The target was a peptidoglycan binding-like domain-containing protein from Streptomycetaceae.

Target (residues unprefixed): MRQKAKSALRGATVAFGAALLVAAGTASASAKVGAPYIRYGNSGFNVQCVQYALNHWNSVQGGGSSHLISVDGQFGNNTLTEVKRYQSAFGLDPDGVVGPATGGRMYWAWIAGDTDGPACYQVMPTQS

Starting antibody Fv (heavy chain H:, light chain L:, each numbered sequentially): VH: EVQLVESGGGLVQPGGSLRLSCAASEFTVSRSSMSWVRQAPGKGLEWVSVIYKDGITVYADSVKGRFTISRDSSKNTLYLQMNSLRAEDTAVYYCARGIRRDTLEYWGQGTLVTVSS VL: DIQMTQPPSPLFASVGDRVTITCRASQSISNYLAWYQQKPGKAPKLLIYKASSLQSGVPSRFSGSGSETEFTLTISSLQPDDFATYYCQQVMSFNSTFGQGTKVEIK

Structure prediction before any mutation:
């Protein structure tokens, strides 16, 4: 079981990350319309949610380990750089501000990223 | 039954390094969030670090830059590399498995780290 | 970081008493709060998750309530096995934090 579960988990994790299996993320996850935009100089849990999503993206698709940032809840230069990279990679305006378009895409990182009902959906700006 | 067994604690001088291990049984460490929590003698609990299933790590401010959480799936073991140790790092270190929004359902017995001249 | 505050220890009580232990957060944590029991020389034990959900195997005399910033652990009829230290933990942020603990001692 341990060996087989490890192999199955690795394969499922890759398919999860690469395929973005939307159906797996359908439970009570509901974007919060009207949440404040998240930008340079902000701090708190909503910034941690952005940082987590950026690290998840970089771990599975983006620039790799050299782009991982601290999940410290401080929106500084490193976070700004990675938000702009994220926005560019997904065809968004690379303004470094997490609004509904950026936040809506980041939402799926927490749903796919192994948290049992992440609070991030309560604080992230998303599209209605 | 889920079991977590910490090891690697001991006496170390300030500025020194130590690596803690947490061997897991009855579950795969890479399929759960795993945390380190410490307790200084006579004091309360202090969360130290977490690693999630996808490998993302988070650290308490008091250890950031000095401690590194990691895991080895082939050995089913969680690690805490502790560098630049200070007297205030003296504590019993517990590893714990996070379930349901990082609540810590399963805990090891702890291993004592003493940082003293 | 989100600060979790518990009243100073100890809290003295007798077997059979209704015991309440409070925990306050420095900012809203919704219901992302857990309660733990710890006895000397032992690892903590999870009692309550999501502020009010009873962990499997925990006696029904334990209950949790509250949301946002103020939370309560209640022991409806204290038993000899319940003399221990109780910690709250916020699990809203990734940098989770514990209260300093409340020790329940025999009167």
């Amino acid at each position: 079981m341990r060996q087989k579960a490890k192999s199955a988990l690795r394969g499922a994790t890759v398919a999860f990350g690469a395929a973005l299996l939307v159906a797996a993320g359908t439970a009570s996850a509901s974007a919060k319309v009207g949440a404040p935009y998240i930008r340079y100089g902000n701090s708190g849990f909503n910034v941690q949610c952005v940082q987590y999503a950026l690290n998840h993206w970089n771990s599975v698709q983006g620039g790799g380990s050299s782009h991982l940032i601290s999940v410290d809840g401080q929106f500084g230069n490193n976070t700004l750089t990675e938000v702009k990279r994220y926005q560019s990679a997904f065809g968004l305006d690379p303004d470094g501000v997490v609004g509904p378009a950026t936040g809506g895409r980041m939402y799926w990182a927490w749903i796919a990223g192994d948290t049992d009902g992440p609070a991030c959906y309560q604080v992230m700006p998303t599209q209605s | 039954e889920v079991q977590l067994v910490e090891s690697g604690g001991g006496l170390v001088q300030p500025g020194g390094s130590l690596r803690l291990s947490c061997a897991a049984s009855e579950f795969t460490v890479s399929r759960s969030s795993m945390s380190w929590v410490r307790q200084a003698p006579g004091k309360g609990l202090e969360w130290v670090s977490v690693i999630y299933k996808d490998g993302i790590t988070v650290y308490a401010d008091s250890v950031k830059g000095r401690f590194t959480i990691s895991r080895d799936s082939s050995k089913n073991t969680l690690y805490l590399q502790m560098n630049s140790l200070r007297a205030e790092d003296t504590a019993v270190y517990y590893c714990a498995r996070g379930i349901r929004r990082d609540t810590l359902e399963y805990w090891g017995q702890g291993t004592l780290v003493t940082v003293s001249s | 970081d989100i600060q979790m505050t518990q009243p100073p220890s100890p809290l003295f009580a007798s077997v059979g008493d209704r015991v309440t232990i409070t925990c306050r957060a420095s900012q809203s944590i919704s219901n992302y709060l857990a309660w733990y029991q710890q006895k000397p020389g032992k690892a903590p034990k999870l009692l309550i998750y999501k502020a009010s959900s009873l962990q499997s195997g925990v006696p029904s005399r334990f209950s949790g309530s509250g949301s946002e910033t103020e939370f309560t652990l209640t022991i409806s009829s204290l038993q000899p096995d319940d003399f221990a230290t109780y910690y709250c933990q916020q699990v809203m942020s990734f940098n989770s934090t514990f209260g300093q603990g409340t020790k329940v001692e025999i009167k």

All structures and binding outcomes here were computed, not measured.

Trial 1 made the replacement H:I56V in CDR-H2, where isoleucine lay against target Tyr52 and Asn55. For predicted binding, it was beneficial. The pose shifted, and valine kept both neighbors while adding His56, perhaps because the shorter side chain let this helix sit closer. The variant became the template.

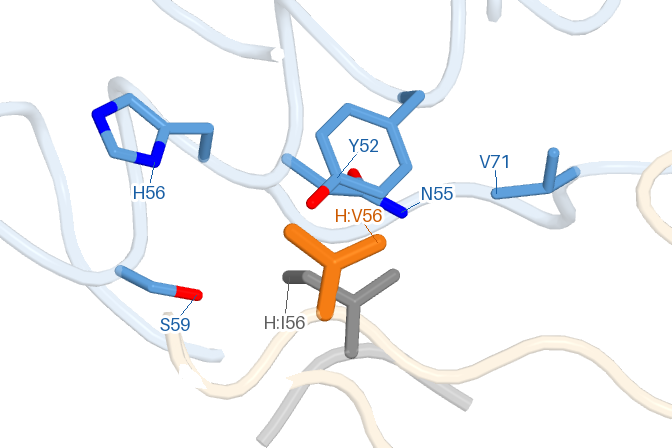
H:I56V near target Tyr52, Asn55 and His56, with the old side chain gray, the new one orange and target residues blue. These views use one predicted model apiece and draw its polar contacts as dashes; the text counts only contacts that most of the models share.

Trial 2 tested H:T57K at the next position, whose threonine only grazed Val71. The binder probably held the target about as tightly as before. Lysine also just brushed Val71, suggesting that this side chain contributed little. The template was unchanged.

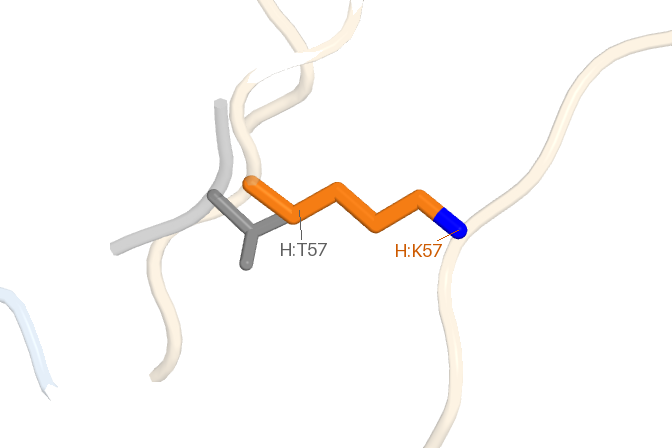
H:T57K, with no target residue near enough to draw.

Trial 3 introduced H:Y52F, removing the hydroxyl from a CDR-H2 ring that rested on the target's own Tyr52. The variant was modelled as an improved binder. Phenylalanine kept that contact and reached Gly113 and Thr115, while H:Asp54 gained Ala112 and L:Phe94 gained Val71. The ring may have settled better without a polar group to bury. This became the template.

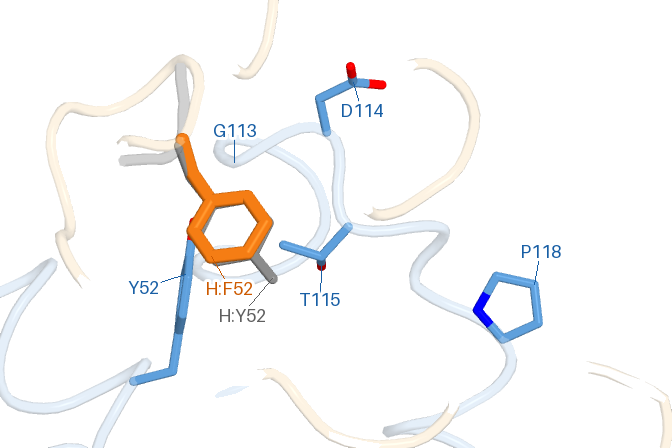
H:Y52F with target Tyr52, Gly113 and Thr115.

Trial 4 made H:K53S, shortening a lysine that lightly touched Ala112, Gly113 and Asp114. The expected effect on affinity was strongly detrimental. Serine still skimmed Gly113 and Asp114, but H:Asp54 lost its packing against Tyr52 and Ala112. Lysine had formed a salt bridge with Asp114 in the starting design, so its charge may have mattered even without close contact.

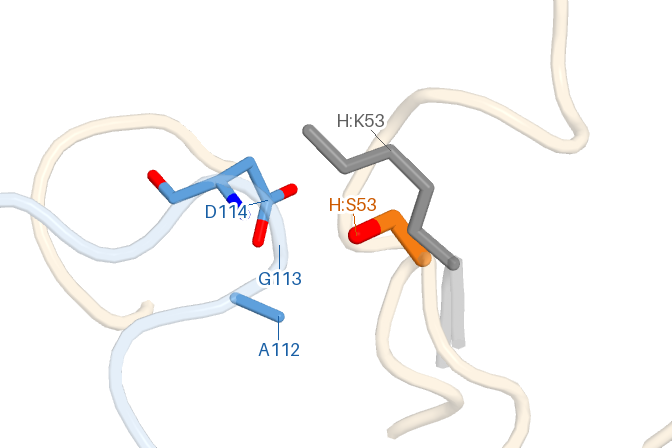
H:K53S beside target Ala112, Gly113 and Asp114.

Trial 5 tested L:F94I in CDR-L3. The phenylalanine nestled among Phe45, Gln48, Cys49, Tyr52, Val71, Thr115 and Cys120, and its backbone hydrogen-bonded to Gln48. The predicted consequence for complex formation was a large loss. The binder adopted a different pose, with isoleucine against His56 and Val60 and its backbone bonded to Ser59. A branched aliphatic group apparently could not fill the site of the broad, flat ring.

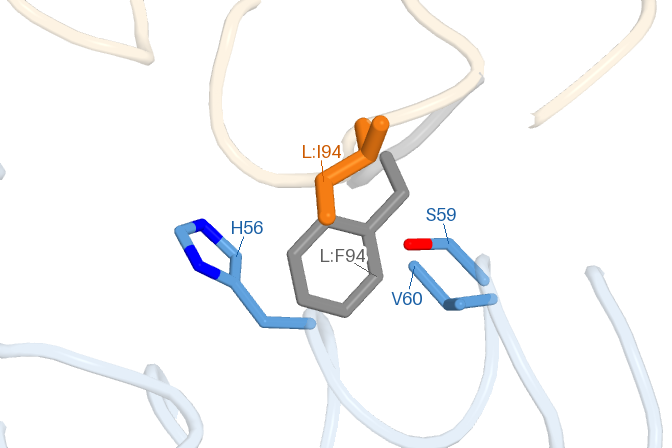
L:F94I near target His56, Ser59 and Val60, with the old binder laid onto the new pose.

Trial 6 combined H:D54E and L:S93N. The aspartate hydrogen-bonded to Tyr52 and His56 and also touched Ala112 and Gly113, while the serine grazed Phe45 and Gln48. In predicted binding, the pair was a step backward from the template. In a shifted pose, glutamate kept the bond to Tyr52 but lost the one to His56, asparagine leaned on Phe45, and L:Phe94 lost Cys49 and Cys120. Disturbing that ring may have been the cost, though neither replacement could be singled out.

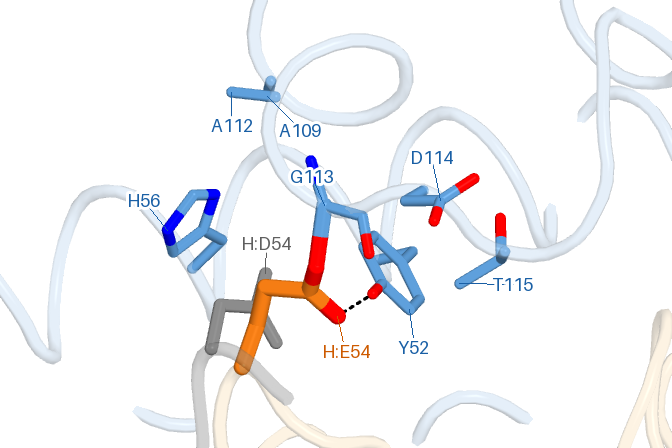
H:D54E with target Tyr52, His56, Ala112 and Gly113.

Trial 7 made H:F52V, replacing the ring that contacted Tyr52, Gly113 and Thr115. This was very harmful to computed binding. No reliable pose emerged, and valine was likely too short to span those residues.

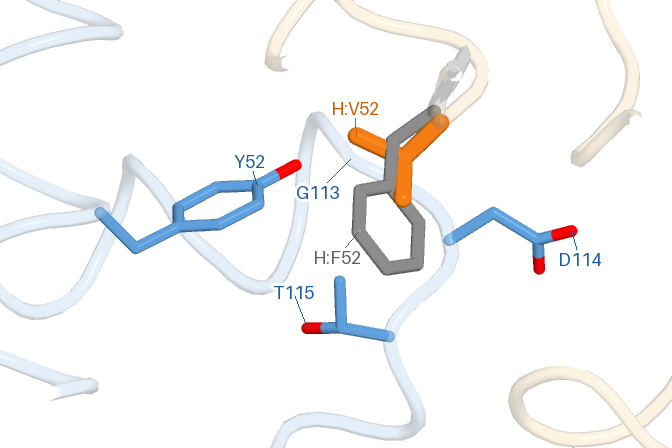
H:F52V laid onto the earlier pose, with target Tyr52, Gly113 and Thr115.

Trial 8 paired H:F52I, at the same ring, with L:S93N, at the serine skirting Phe45 and Gln48. The binder was predicted to hold the target far less tightly. Again the complex could not be placed with confidence. Loss of the aromatic ring would fit trial 7, but the asparagine's share was unresolved.

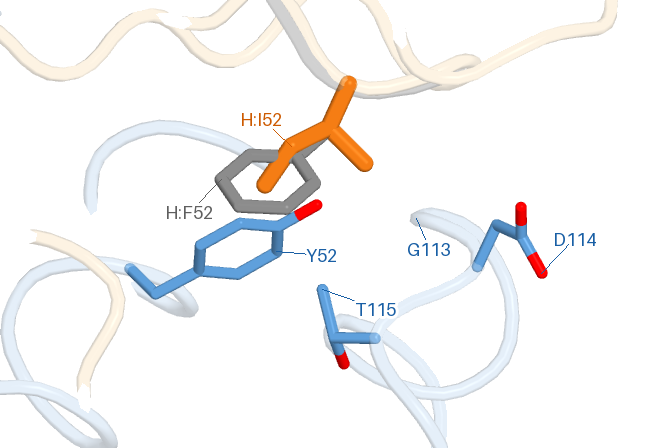
H:F52I laid onto the earlier pose, near target Tyr52, Gly113 and Thr115.

Trial 9 combined H:V58A and L:Y32H. The CDR-H2 valine sat against Val71, and the CDR-L1 tyrosine against Ala119. The variant was modelled as a severely compromised binder. It gave no dependable pose. Both replacements reduced the surface available for nonpolar packing, so either or both could have been responsible.

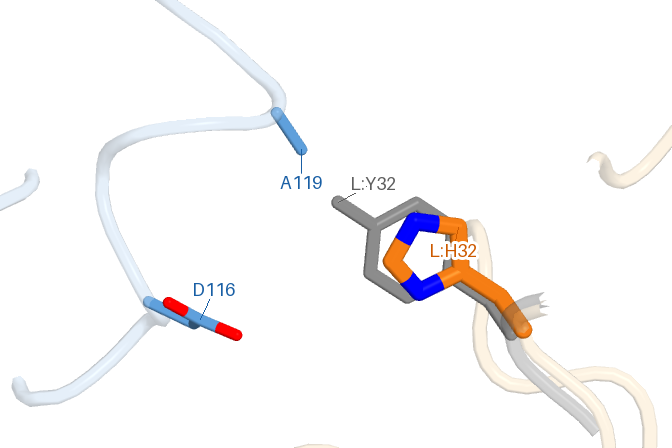
L:Y32H laid onto the earlier pose, with target Asp116 and Ala119.

Trial 10 made L:F94G, deleting the ring lodged among Phe45, Tyr52 and their neighbors. The expected effect on affinity was highly detrimental. No convincing complex formed in the model. Glycine would leave the site empty and loosen the loop, and together with trial 5 this pointed to the ring as an anchor.

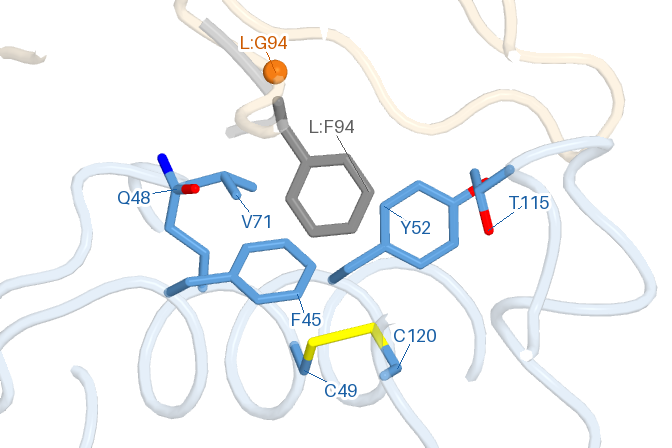
L:F94G laid onto the earlier pose, among target Phe45, Gln48, Cys49, Tyr52 and Cys120.

Trial 11 tested H:T57V at the threonine bordering Val71. It made essentially no difference to predicted complex formation. Valine had no consistent target contact, which, like the lysine result, suggested a tolerant peripheral position. The template stayed as it was.

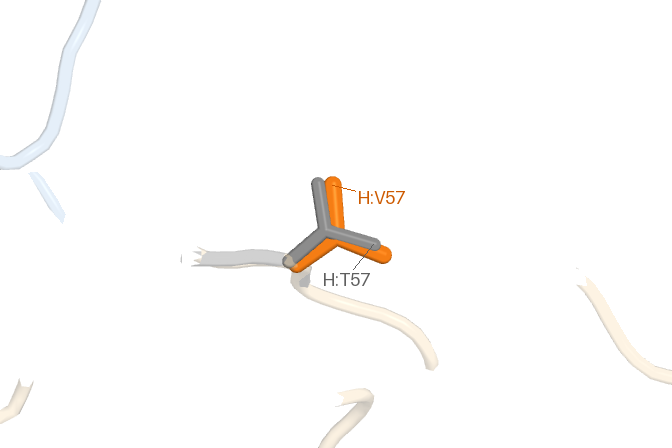
H:T57V, with no target residue within drawing range.

Trial 12 made L:S93G at the serine that brushed Phe45 and Gln48. In computed binding, it fell behind the template. Glycine remained marginally in touch with both, while H:Asp54 lost Ala112. These contacts explained little, although extra flexibility beside L:Phe94 was a possible cause.

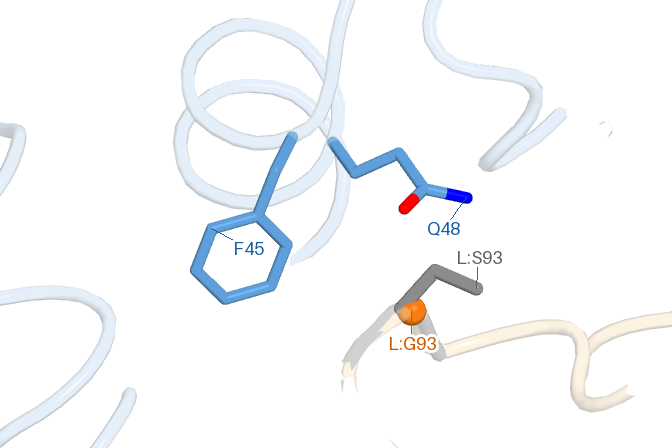
L:S93G beside target Phe45 and Gln48.

Trial 13 introduced H:V58L, enlarging the side chain that met Val71. For predicted binding, it was harmful. Leucine kept that contact and H:Lys53 gained a salt bridge to Asp114, but H:Asp54 lost Ala112, and L:Phe94 lost both Val71 and its backbone bond to Gln48. The added bulk may have nudged the anchoring ring out of place.

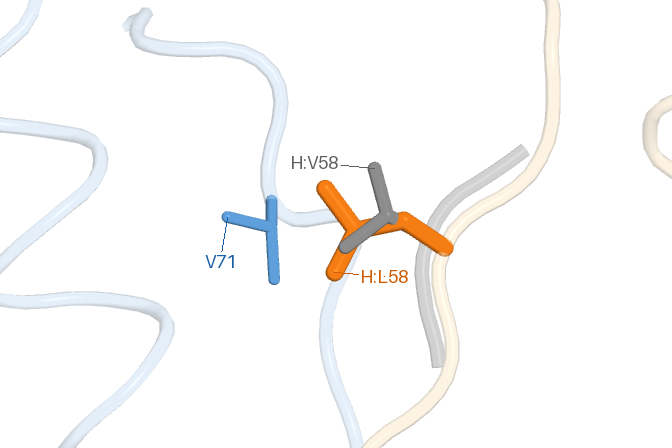
H:V58L with target Val71.

Trial 14 combined H:D54P and L:S93T, replacing the aspartate hydrogen-bonded to Tyr52 and His56 and the serine at the edge of Phe45 and Gln48. The binder was predicted to hold the target much more tightly. The pose shifted, with proline against His56 and Asp114 and threonine against Phe45. H:Phe52 gained Pro118, framework H:Lys64 reached Asp72, and the backbone of H:Arg101 in CDR-H3 hydrogen-bonded to Asp116, although L:Phe94 gave up Val71 and its bond to Gln48.

Proline may have stiffened CDR-H2 while removing a negative charge near Asp114, and threonine's methyl group may have suited Phe45. Their contributions were not separated, and both entered the template.

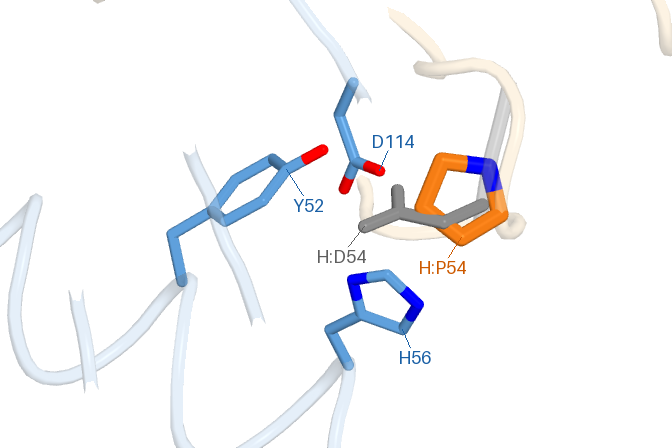
H:D54P near target Tyr52, His56 and Asp114, with the old binder laid onto the new pose.

Trial 15 tested L:T93Y at the threonine now resting on Phe45. The variant was modelled as a weaker binder. Tyrosine touched Gly44 and Phe45, L:Met92 gained Phe45, and L:Phe94 recovered its bond to Gln48. However, H:Lys64 lost Asp72, and H:Asp102 lost its hydrogen bond to Thr115 while moving away from the like charge of Asp116. The large ring seemingly favored light-chain contacts at the heavy chain's expense.

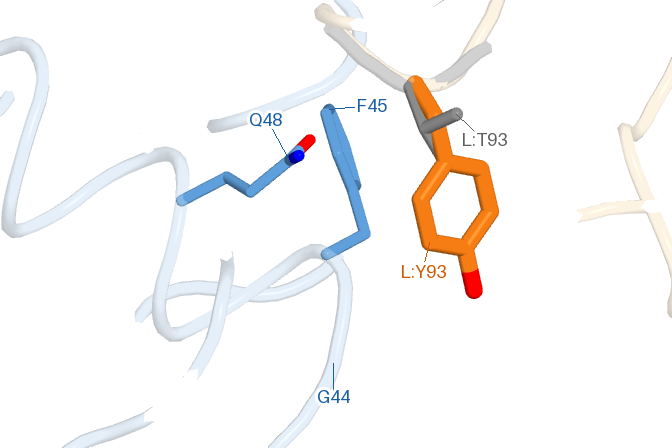
L:T93Y near target Gly44, Phe45 and Gln48, with the old binder laid onto the new pose.

Trial 16 made L:M92V in CDR-L3, where methionine lay against Ala119 and shared a backbone-to-backbone hydrogen bond with it. The expected effect on affinity was severely detrimental. No trustworthy pose was found. Valine, shorter and branched close to the main chain, may have spoiled both the packing and the geometry of that bond.

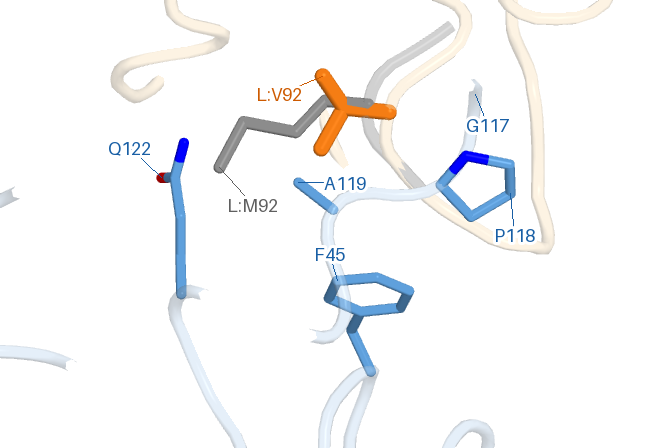
L:M92V laid onto the earlier pose, with target Phe45, Pro118 and Ala119.

Trial 17 combined H:F52Y and H:D102T. The phenylalanine touched Tyr52, Thr115 and Pro118, and the CDR-H3 aspartate, though close to Asp116, hydrogen-bonded to Thr115 and the Gly117 backbone. The predicted consequence for complex formation was a large loss. The pose shifted, tyrosine retained only Tyr52, and threonine made no lasting contact. Also lost were H:Lys64 against Asp72, the H:Arg101 backbone bond to Asp116, and L:Met92 packing on Ala119. Trial 3 had already disfavored tyrosine here, but losing the aspartate's bonds could also have contributed.

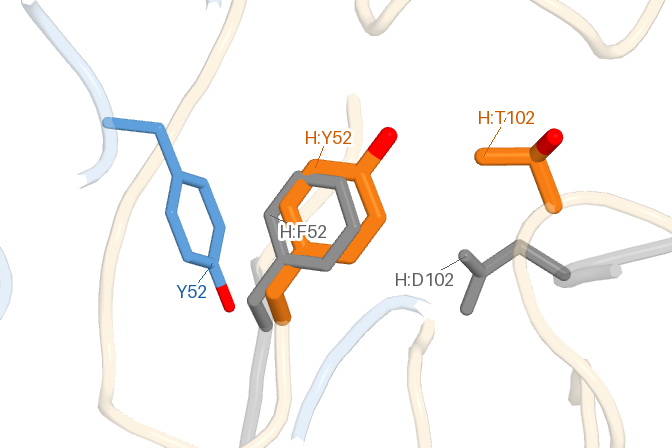
H:F52Y and H:D102T with target Tyr52, the old binder laid onto the new pose.

The best design was the template from trial 14, carrying H:Y52F, H:D54P, H:I56V and L:S93T. Its interface was modelled with confidence, and its predicted binding far exceeded that of the starting design.

Final sequence: VH: EVQLVESGGGLVQPGGSLRLSCAASEFTVSRSSMSWVRQAPGKGLEWVSVIFKPGVTVYADSVKGRFTISRDSSKNTLYLQMNSLRAEDTAVYYCARGIRRDTLEYWGQGTLVTVSS VL: DIQMTQPPSPLFASVGDRVTITCRASQSISNYLAWYQQKPGKAPKLLIYKASSLQSGVPSRFSGSGSETEFTLTISSLQPDDFATYYCQQVMTFNSTFGQGTKVEIK

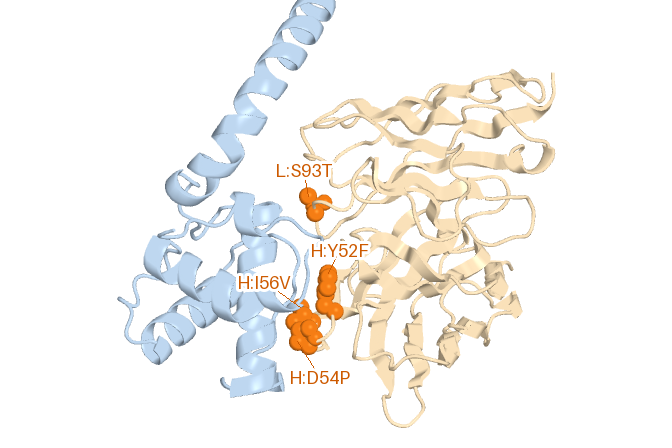
The final complex, with the target pale blue, the binder pale orange and side chains differing from the start as orange spheres.

The predictions favored phenylalanine on both chains around target Tyr52: L:Phe94 among the helical Phe45, Gln48, Cys49 and Cys120, and H:Phe52 reaching toward Thr115 and Pro118. Compact side chains suited the surroundings, with H:Val56 by Asn55 and His56, H:Val58 on Val71, and the jointly introduced H:Pro54 and L:Thr93 by His56 and Phe45. The best model also kept the positive H:Lys53 by Asp114, hydrogen bonds from H:Arg101 and H:Asp102 to the Thr115–Gly117 loop and from L:Asn95 to Gln48, and L:Met92 and L:Tyr32 against Ala119.

H:Thr57 tolerated both replacements tried. The predictions argued against aliphatic residues in place of either phenylalanine, a hydroxyl on H:Phe52, shortening H:Lys53 or L:Met92, enlarging H:Val58, and either glycine or a bulky ring in place of L:Thr93.